# Tuning a nanobody against a bacterial single-stranded DNA-binding protein

Target, single-stranded DNA-binding protein: MSTLNRVFLMGNLTRDPEVRYTPSGTAVGDLGLAVNESYKNKAGETVESTVFVDVEVWARQAETCAEYLYKGSPVFVEGRLKLDQWENQQGEKRSKLRVRADRVQFLGAPKRDGASDAPSSAPSAPQEASTPTGDDDDIPF

Starting nanobody: QLQLVESGGGLVQAGGSMRLSCAASRNIDHYLMGWHRQAPGKQRELVAKIGRKFTFYADSVKGRFTISRDNTKNTVYLQMNSLKVEDTAVYYCAADDFFSDDEYWGQGTQVTVSS

The predicted pose of the binder on its target:
Amino acid sequence: MSTLNRVFLMGNLTRDPEVRYTPSGTAVGDLGLAVNESYKNKAGETVESTVFVDVEVWARQAETCAEYLYKGSPVFVEGRLKLDQWENQQGEKRSKLRVRADRVQFLGAPKRDGASDAPSSAPSAPQEASTPTGDDDDIPF
Amino acid sequence: QLQLVESGGGLVQAGGSMRLSCAASRNIDHYLMGWHRQAPGKQRELVAKIGRKFTFYADSVKGRFTISRDNTKNTVYLQMNSLKVEDTAVYYCAADDFFSDDEYWGQGTQVTVSS
């Protein structure tokens, strides 16, 4: 295959995850992700830029996100761009670019509310955690 | 292995109430617990799910059924109010591990709603 469609995002959730179920019983989760950047322009002024991305998560990972994440949670997302297309009630074609997540890594410190609450150091994080590597001054993307 | 035992089913008149219980053989803190039902001749359908942070209800039962859990007793409940004849089914307790494909099911309890 001579094509590539991969997206890597690190940011914070803009809202609590939402989960719904398909008629076949498969979970579908919707995450709002904010990716904030801050950089200095030519005049030395600090400029902030935020990209808002809708992320679609499926199956058990959707349920896990809903259980362990909340508004403000820091996450790493690996996935691919997905173009959703439809026609509205007026017959006009509409489209929206989303990310279909292959993996969501939980990055935050857990909220420790008691024995019945799981630690929010995500149980899957150590197995497939992609530790950011060698990237200090490159951050102002 | 996690074992699940349902109780509380039986016969009830339409408009009545019933509470199902699901006792787990071990701690359920990290499981997504749920109730499913299967009416005669129909496919099993999800009724409700509960984790520590989120709750889901099927549209057909929202506002009438309440799922709850007591982790200290390893028990999940389904409070069913305003029961309808179409709620007649075998109700199954299920537990899903959040981080594997492992699912555990009870044997089911019959709920019959008479008109």

The site centres on the target's helical residues Arg60, Glu63, Thr64, Ala66, Glu67 and Tyr68, with Tyr21 on a nearby strand. The binder's CDR2 loop reaches Tyr21 and the two glutamates, while CDR3 runs from Arg60 to Tyr68. All structures and binding effects here, however plausible, are computed rather than measured.

Each design is built on and compared with the template, the best sequence so far.

## Design 1

What does L32R/D96Y/F98R do to the starting nanobody?

Predicted affinity falls sharply. Binder Leu32 and Phe98 originally rest against target Glu63, Phe98 also covers Thr64, Glu67 and Tyr68, and binder Asp96 meets target Arg60. The variant has no reliable pose, so the cause is uncertain.

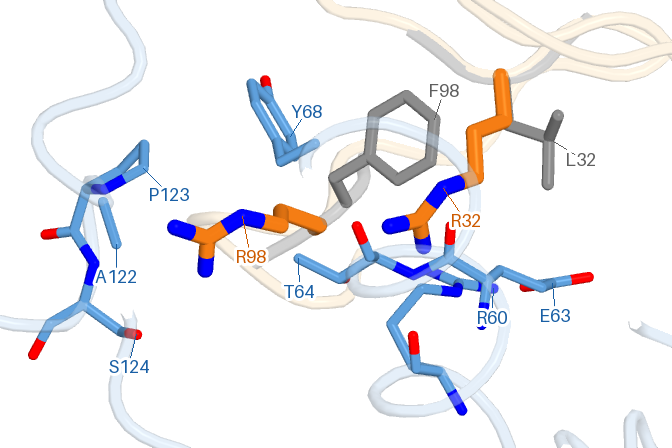
F98R and L32R overlaid on the template's pose near target Glu63, Thr64 and Tyr68, with old side chains gray, new ones orange and target residues blue. Each close-up shows one of several predicted models, with close polar atoms joined by dashes; the text goes by what most predictions agree on, which may be fewer bonds.

## Design 2

How does L32R/K49M/K53M fare?

It is predicted to be very harmful, and its placement is uncertain. Methionine cannot keep binder Lys49's salt bridge to target Glu63 or Lys53's side-chain hydrogen bond to the target's Leu69 backbone. Those losses may matter, as may the longer arginine replacing binder Leu32.

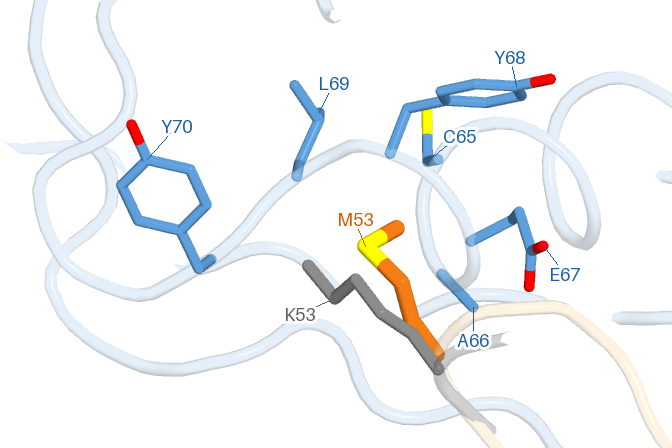
K53M overlaid on the template's pose beside target Glu67, Leu69 and Tyr70.

## Design 3

What follows from K49V/F54M?

The pair is expected to reduce affinity. Valine lacks the reach and charge that binder Lys49 brings to target Tyr21 and Glu63, and methionine replaces a ring lying against target Glu63 and Ala66. Without a dependable pose, either explanation is tentative.

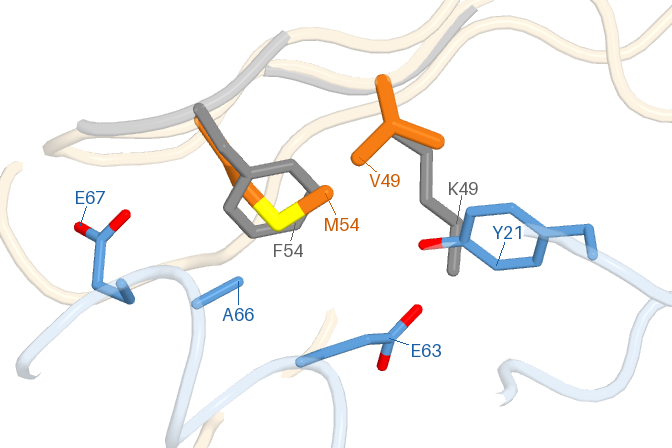
F54M and K49V overlaid on the template's pose near target Tyr21, Glu63 and Ala66.

## Design 4

How does G51Y/K53L affect the interface?

The modelled interface deteriorates badly, leaving no trustworthy pose. Binder Gly51 only grazes target Glu67, but there may be no room for tyrosine. Leucine also cannot reproduce binder Lys53's side-chain hydrogen bond to target Leu69.

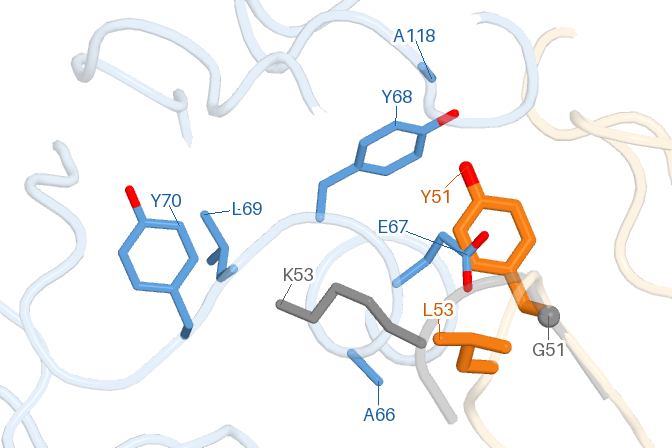
K53L and G51Y overlaid on the template's pose beside target Glu67 and Leu69.

## Design 5

What about G51Q/D96L?

It is predicted to be strongly deleterious. Glutamine adds bulk near target Glu67, while leucine removes a negative charge lying near both target Arg60 and Glu63. No convincing pose shows which matters, and the starting nanobody remains the template.

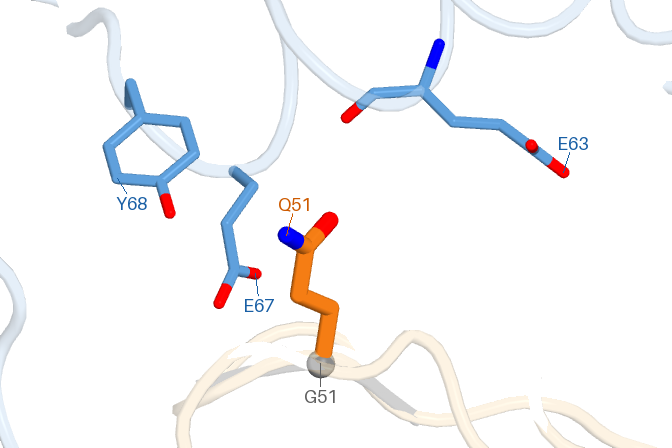
G51Q overlaid on the template's pose near target Glu63, Glu67 and Tyr68.

## Design 6

What does R52K do alone?

Predicted affinity rises, and this becomes the template. Binder Lys52 keeps the backbone hydrogen bond to target Glu67 but loses arginine's salt bridge to it. These contacts do not explain the gain, though the accompanying shift in pose might.

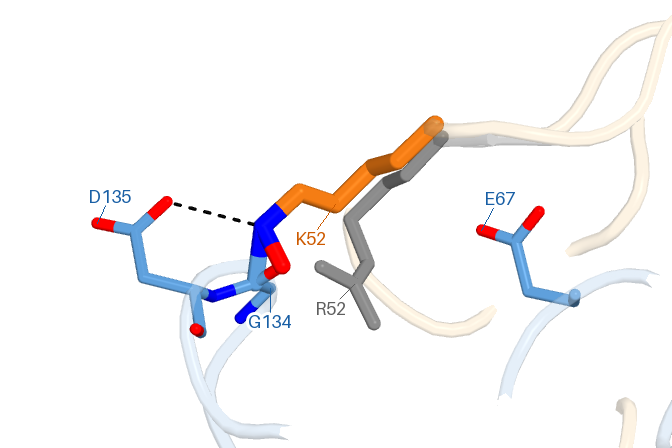
R52K near target Glu67, with the previous binder overlaid on the new pose.

## Design 7

How does F99M/D102S compare?

It is predicted to be harmful. Binder Phe99 lies against target Thr64 and Tyr68, and binder Asp102 brushes target Arg60, but neither replacement holds a lasting contact. The pose moves, and backbone hydrogen bonds from binder Phe98 and Ser100 disappear. Lost aromatic packing plausibly contributes.

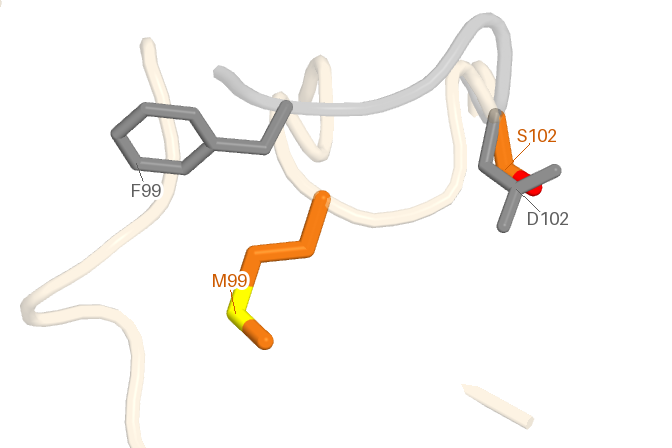
F99M and D102S, with the previous binder overlaid on the new pose.

## Design 8

What comes of K53R/D96A?

The modelled interface improves, and both replacements enter the template. Binder Arg53 keeps lysine's contacts and adds a salt bridge to target Asp16, a hydrogen bond to the Ala66 backbone and packing against Tyr70. Arginine's broad, flat tip can serve several partners at once.

Binder Ala96 gives up the salt bridge that Asp96 makes to target Arg60 in the outgoing template, but also removes a like charge near target Glu63. As the pose shifts, binder Glu103 pairs with that arginine instead. Either replacement could drive the gain.

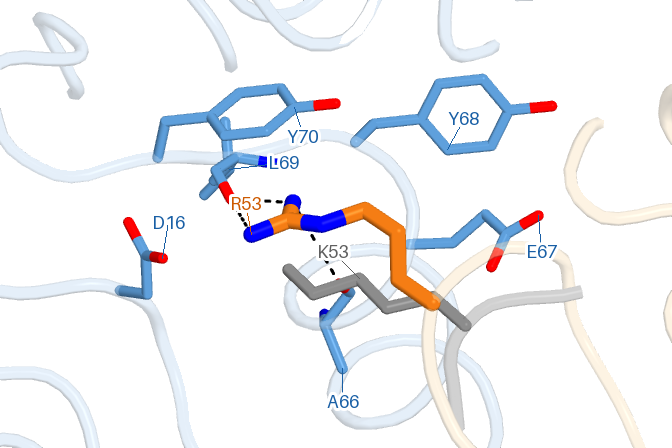
K53R among target Asp16, Ala66, Glu67, Leu69 and Tyr70.

## Design 9

What is the effect of L32K/R53K/F98V?

It is expected to reduce affinity greatly. Binder Lys32 gains a salt bridge to target Glu63, but binder Lys53 retains only its backbone hydrogen bond to target Glu67, and the smaller Val98 no longer reaches either glutamate. In the altered pose, binder Phe54 and Asp97 also lose contacts, which new packing elsewhere apparently cannot offset.

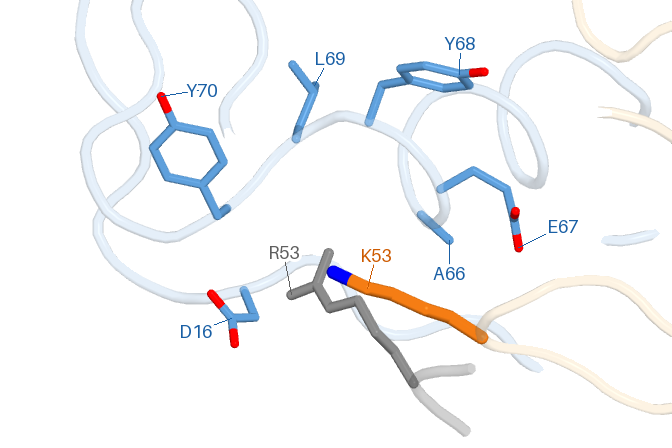
R53K beside target Asp16, Glu67 and Tyr70.

## Design 10

How does F98L/F99M turn out?

Predicted affinity falls. Binder Leu98 touches the same four target residues as phenylalanine but loses the backbone hydrogen bond to Thr64, while binder Met99 lets go of target Tyr68. Flat rings seem to fit this helical surface better than aliphatic chains.

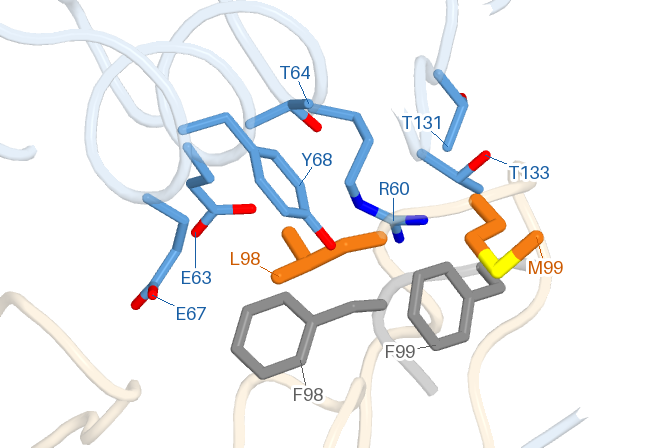
F98L and F99M near target Glu63, Thr64, Glu67 and Tyr68.

## Design 11

What does H30Y do?

It is predicted to be neutral, so the template stays. Binder His30 scarcely reaches target Tyr68, whereas the new tyrosine lies against target Arg112 and hydrogen-bonds to it. Added contacts outside the main site need not raise predicted affinity.

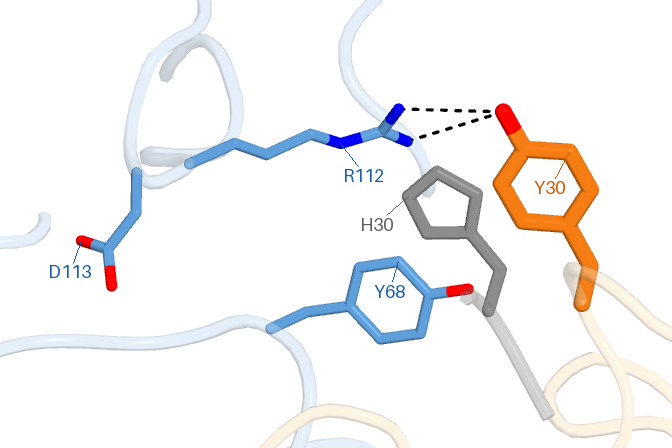
H30Y near target Tyr68, Arg112 and Asp113.

## Design 12

Where does F56Y/S100K lead?

The pair is predicted to be harmless, with no gain, and is not kept. Binder Tyr56 preserves the ring's contact with target Tyr21. Binder Lys100 loses serine's backbone hydrogen bond to target Arg60, while binder Arg53 gains a bond to the target's Glu67 backbone, perhaps compensating.

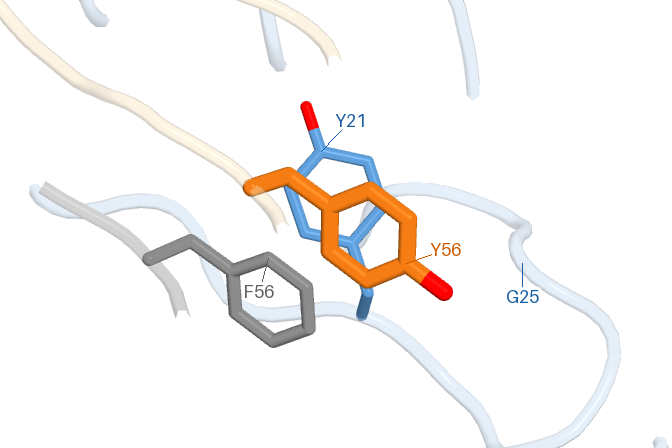
F56Y beside target Tyr21 and Gly25.

## Design 13

How does L32V/G51A/S100T fare?

It is predicted to be beneficial, and all three replacements join the template. Their own contacts persist: Val32 against target Glu63, Ala51 grazing target Glu67, and Thr100's backbone bonded to target Arg60. The pose shifts, bringing binder Leu46 onto target Gly25 and giving binder Arg53 a hydrogen bond to the target's Glu67 backbone. The benefit may lie in overall fit, with no single replacement clearly responsible.

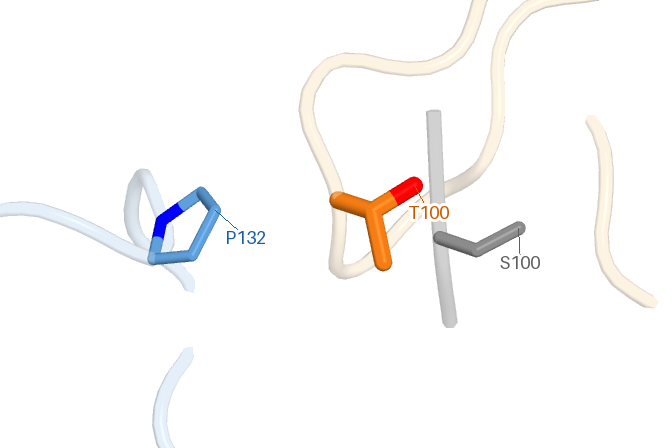
S100T near target Pro132.

## Design 14

What happens with H30V/R53T?

The modelled interface deteriorates severely. Binder Val30, like histidine, only skims target Tyr68. The short Thr53 hydrogen-bonds to target Glu67 but misses Asp16, Ala66, Leu69 and Tyr70, and the pose moves. Losing arginine's reach is the likelier cause.

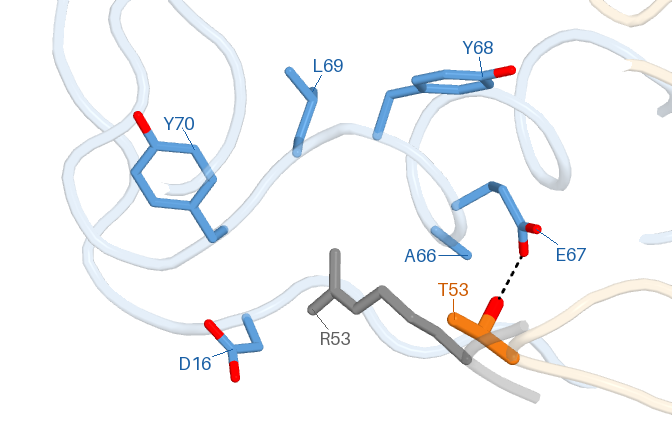
R53T beside target Asp16, Glu67 and Tyr70.

## Design 15

And R53H/D97S/D101Y?

Predicted affinity falls steeply. Binder His53 stays on target Glu67 and meets Lys111 and Asp113, but drops arginine's other partners. Binder Ser97 keeps the backbone bond to target Arg60, and binder Tyr101 loses only a faint contact with target Pro132. Position 53 is again the main suspect, although it is not changed alone.

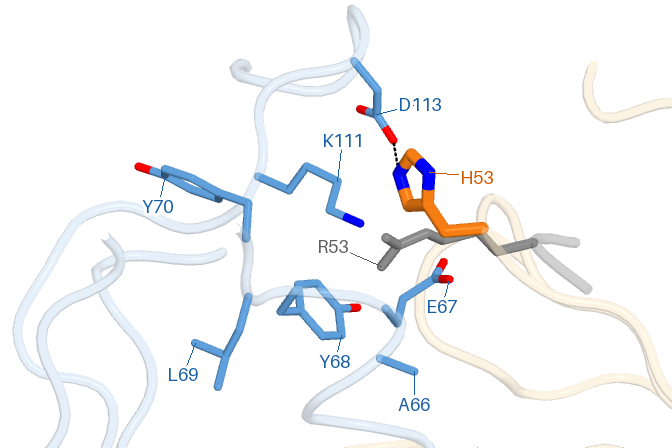
R53H near target Glu67, Lys111 and Asp113.

## Design 16

How does H30M/K52N compare?

It is predicted to be deleterious. Binder Met30 gains packing against target Ser121 to Pro123, and binder Asn52 adds packing and a hydrogen bond to target Glu67. Binder Leu46 and Thr100 lose their links to target Gly25 and Arg60, but the contacts give no clear explanation.

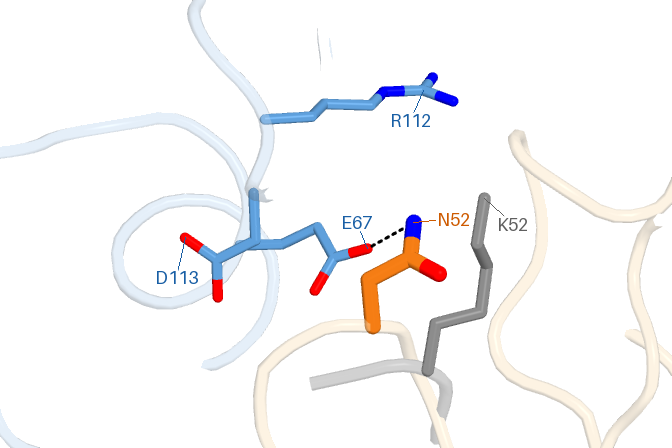
K52N near target Glu67, Arg112 and Asp113.

## Design 17

What results from F56M/D101S?

Predicted affinity is about unchanged, and the template stands. Binder Met56 still covers target Tyr21, and binder Ser101 settles against target Pro132. The same Leu46 and Thr100 links vanish as in Design 16, as does binder Arg53's salt bridge to target Asp16, suggesting that none is indispensable.

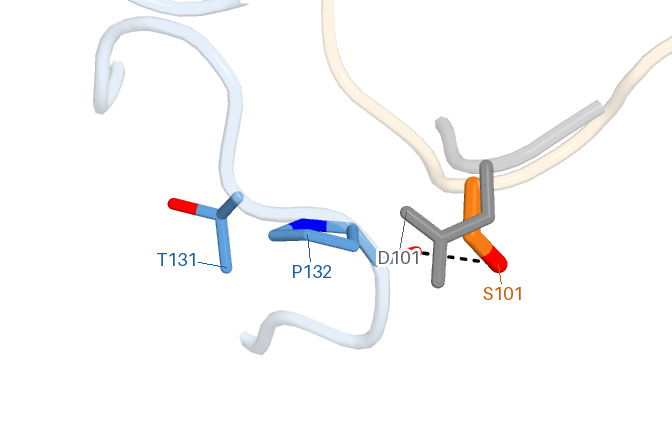
D101S beside target Thr131 and Pro132.

## Design 18

What does T100W do alone?

It is expected to reduce affinity sharply. The backbone hydrogen bond to target Arg60 survives, but the pose shifts: binder Phe99 leaves target Phe106, and binder Leu46 meets target Tyr21. Since serine, threonine and lysine appear tolerated here, tryptophan's rigid bulk may unseat CDR3.

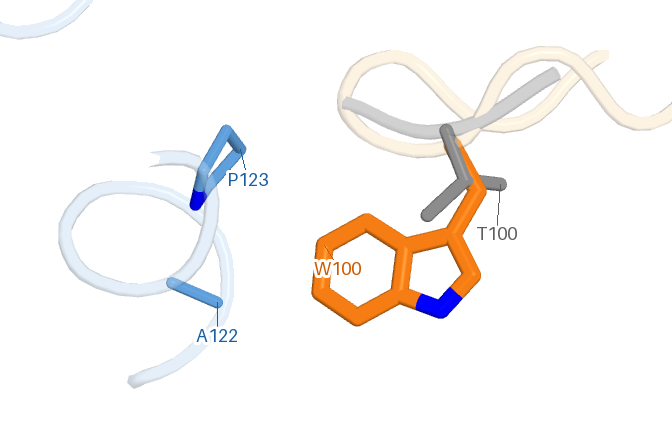
T100W near target Ala122 and Pro123, with the previous binder overlaid on the new pose.

## What this target wants from a binder

Design 13 is the best overall, with a modelled interface that is confidently placed and far better than the starting one. It carries L32V/G51A/R52K/K53R/D96A/S100T.

Final nanobody: QLQLVESGGGLVQAGGSMRLSCAASRNIDHYVMGWHRQAPGKQRELVAKIAKRFTFYADSVKGRFTISRDNTKNTVYLQMNSLKVEDTAVYYCAAADFFTDDEYWGQGTQVTVSS

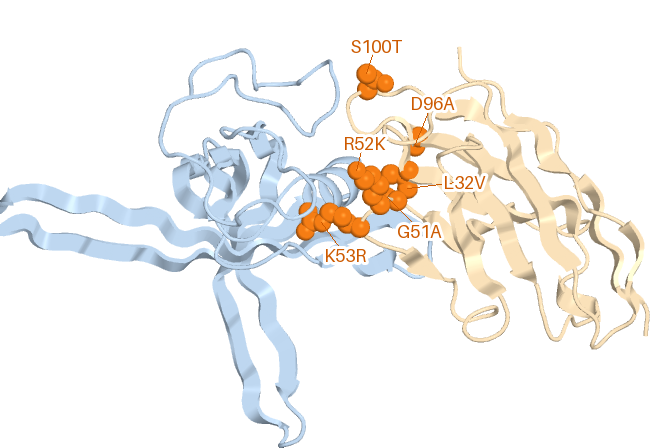
The final complex, with the target pale blue, the binder pale orange and side chains that differ from the start as orange spheres.

The predictions favor a positively charged CDR2. Binder Arg53 spans target Asp16 and the stretch from Ala66 to Tyr70, binder Lys49 pairs with target Glu63, and lysine is preferred to arginine at binder position 52. They also favor aromatic rings against the helical surface: binder Phe54 on target Glu63 and Ala66, and binder Phe98 and Phe99 around target Thr64 and Tyr68. Target Arg60 is held by the backbones of binder Asp97 and Thr100 and the charge of Glu103.

Compact side chains appear to suit binder positions 32, 51, 96 and 100, while position 56 accepts phenylalanine, tyrosine or methionine. The predictions argue against shortening Arg53, removing Lys49's charge, giving up the rings at 54, 98 and 99, or placing tryptophan at 100. Most of these preferences rest on combined replacements and are therefore less certain than those for R52K and against T100W.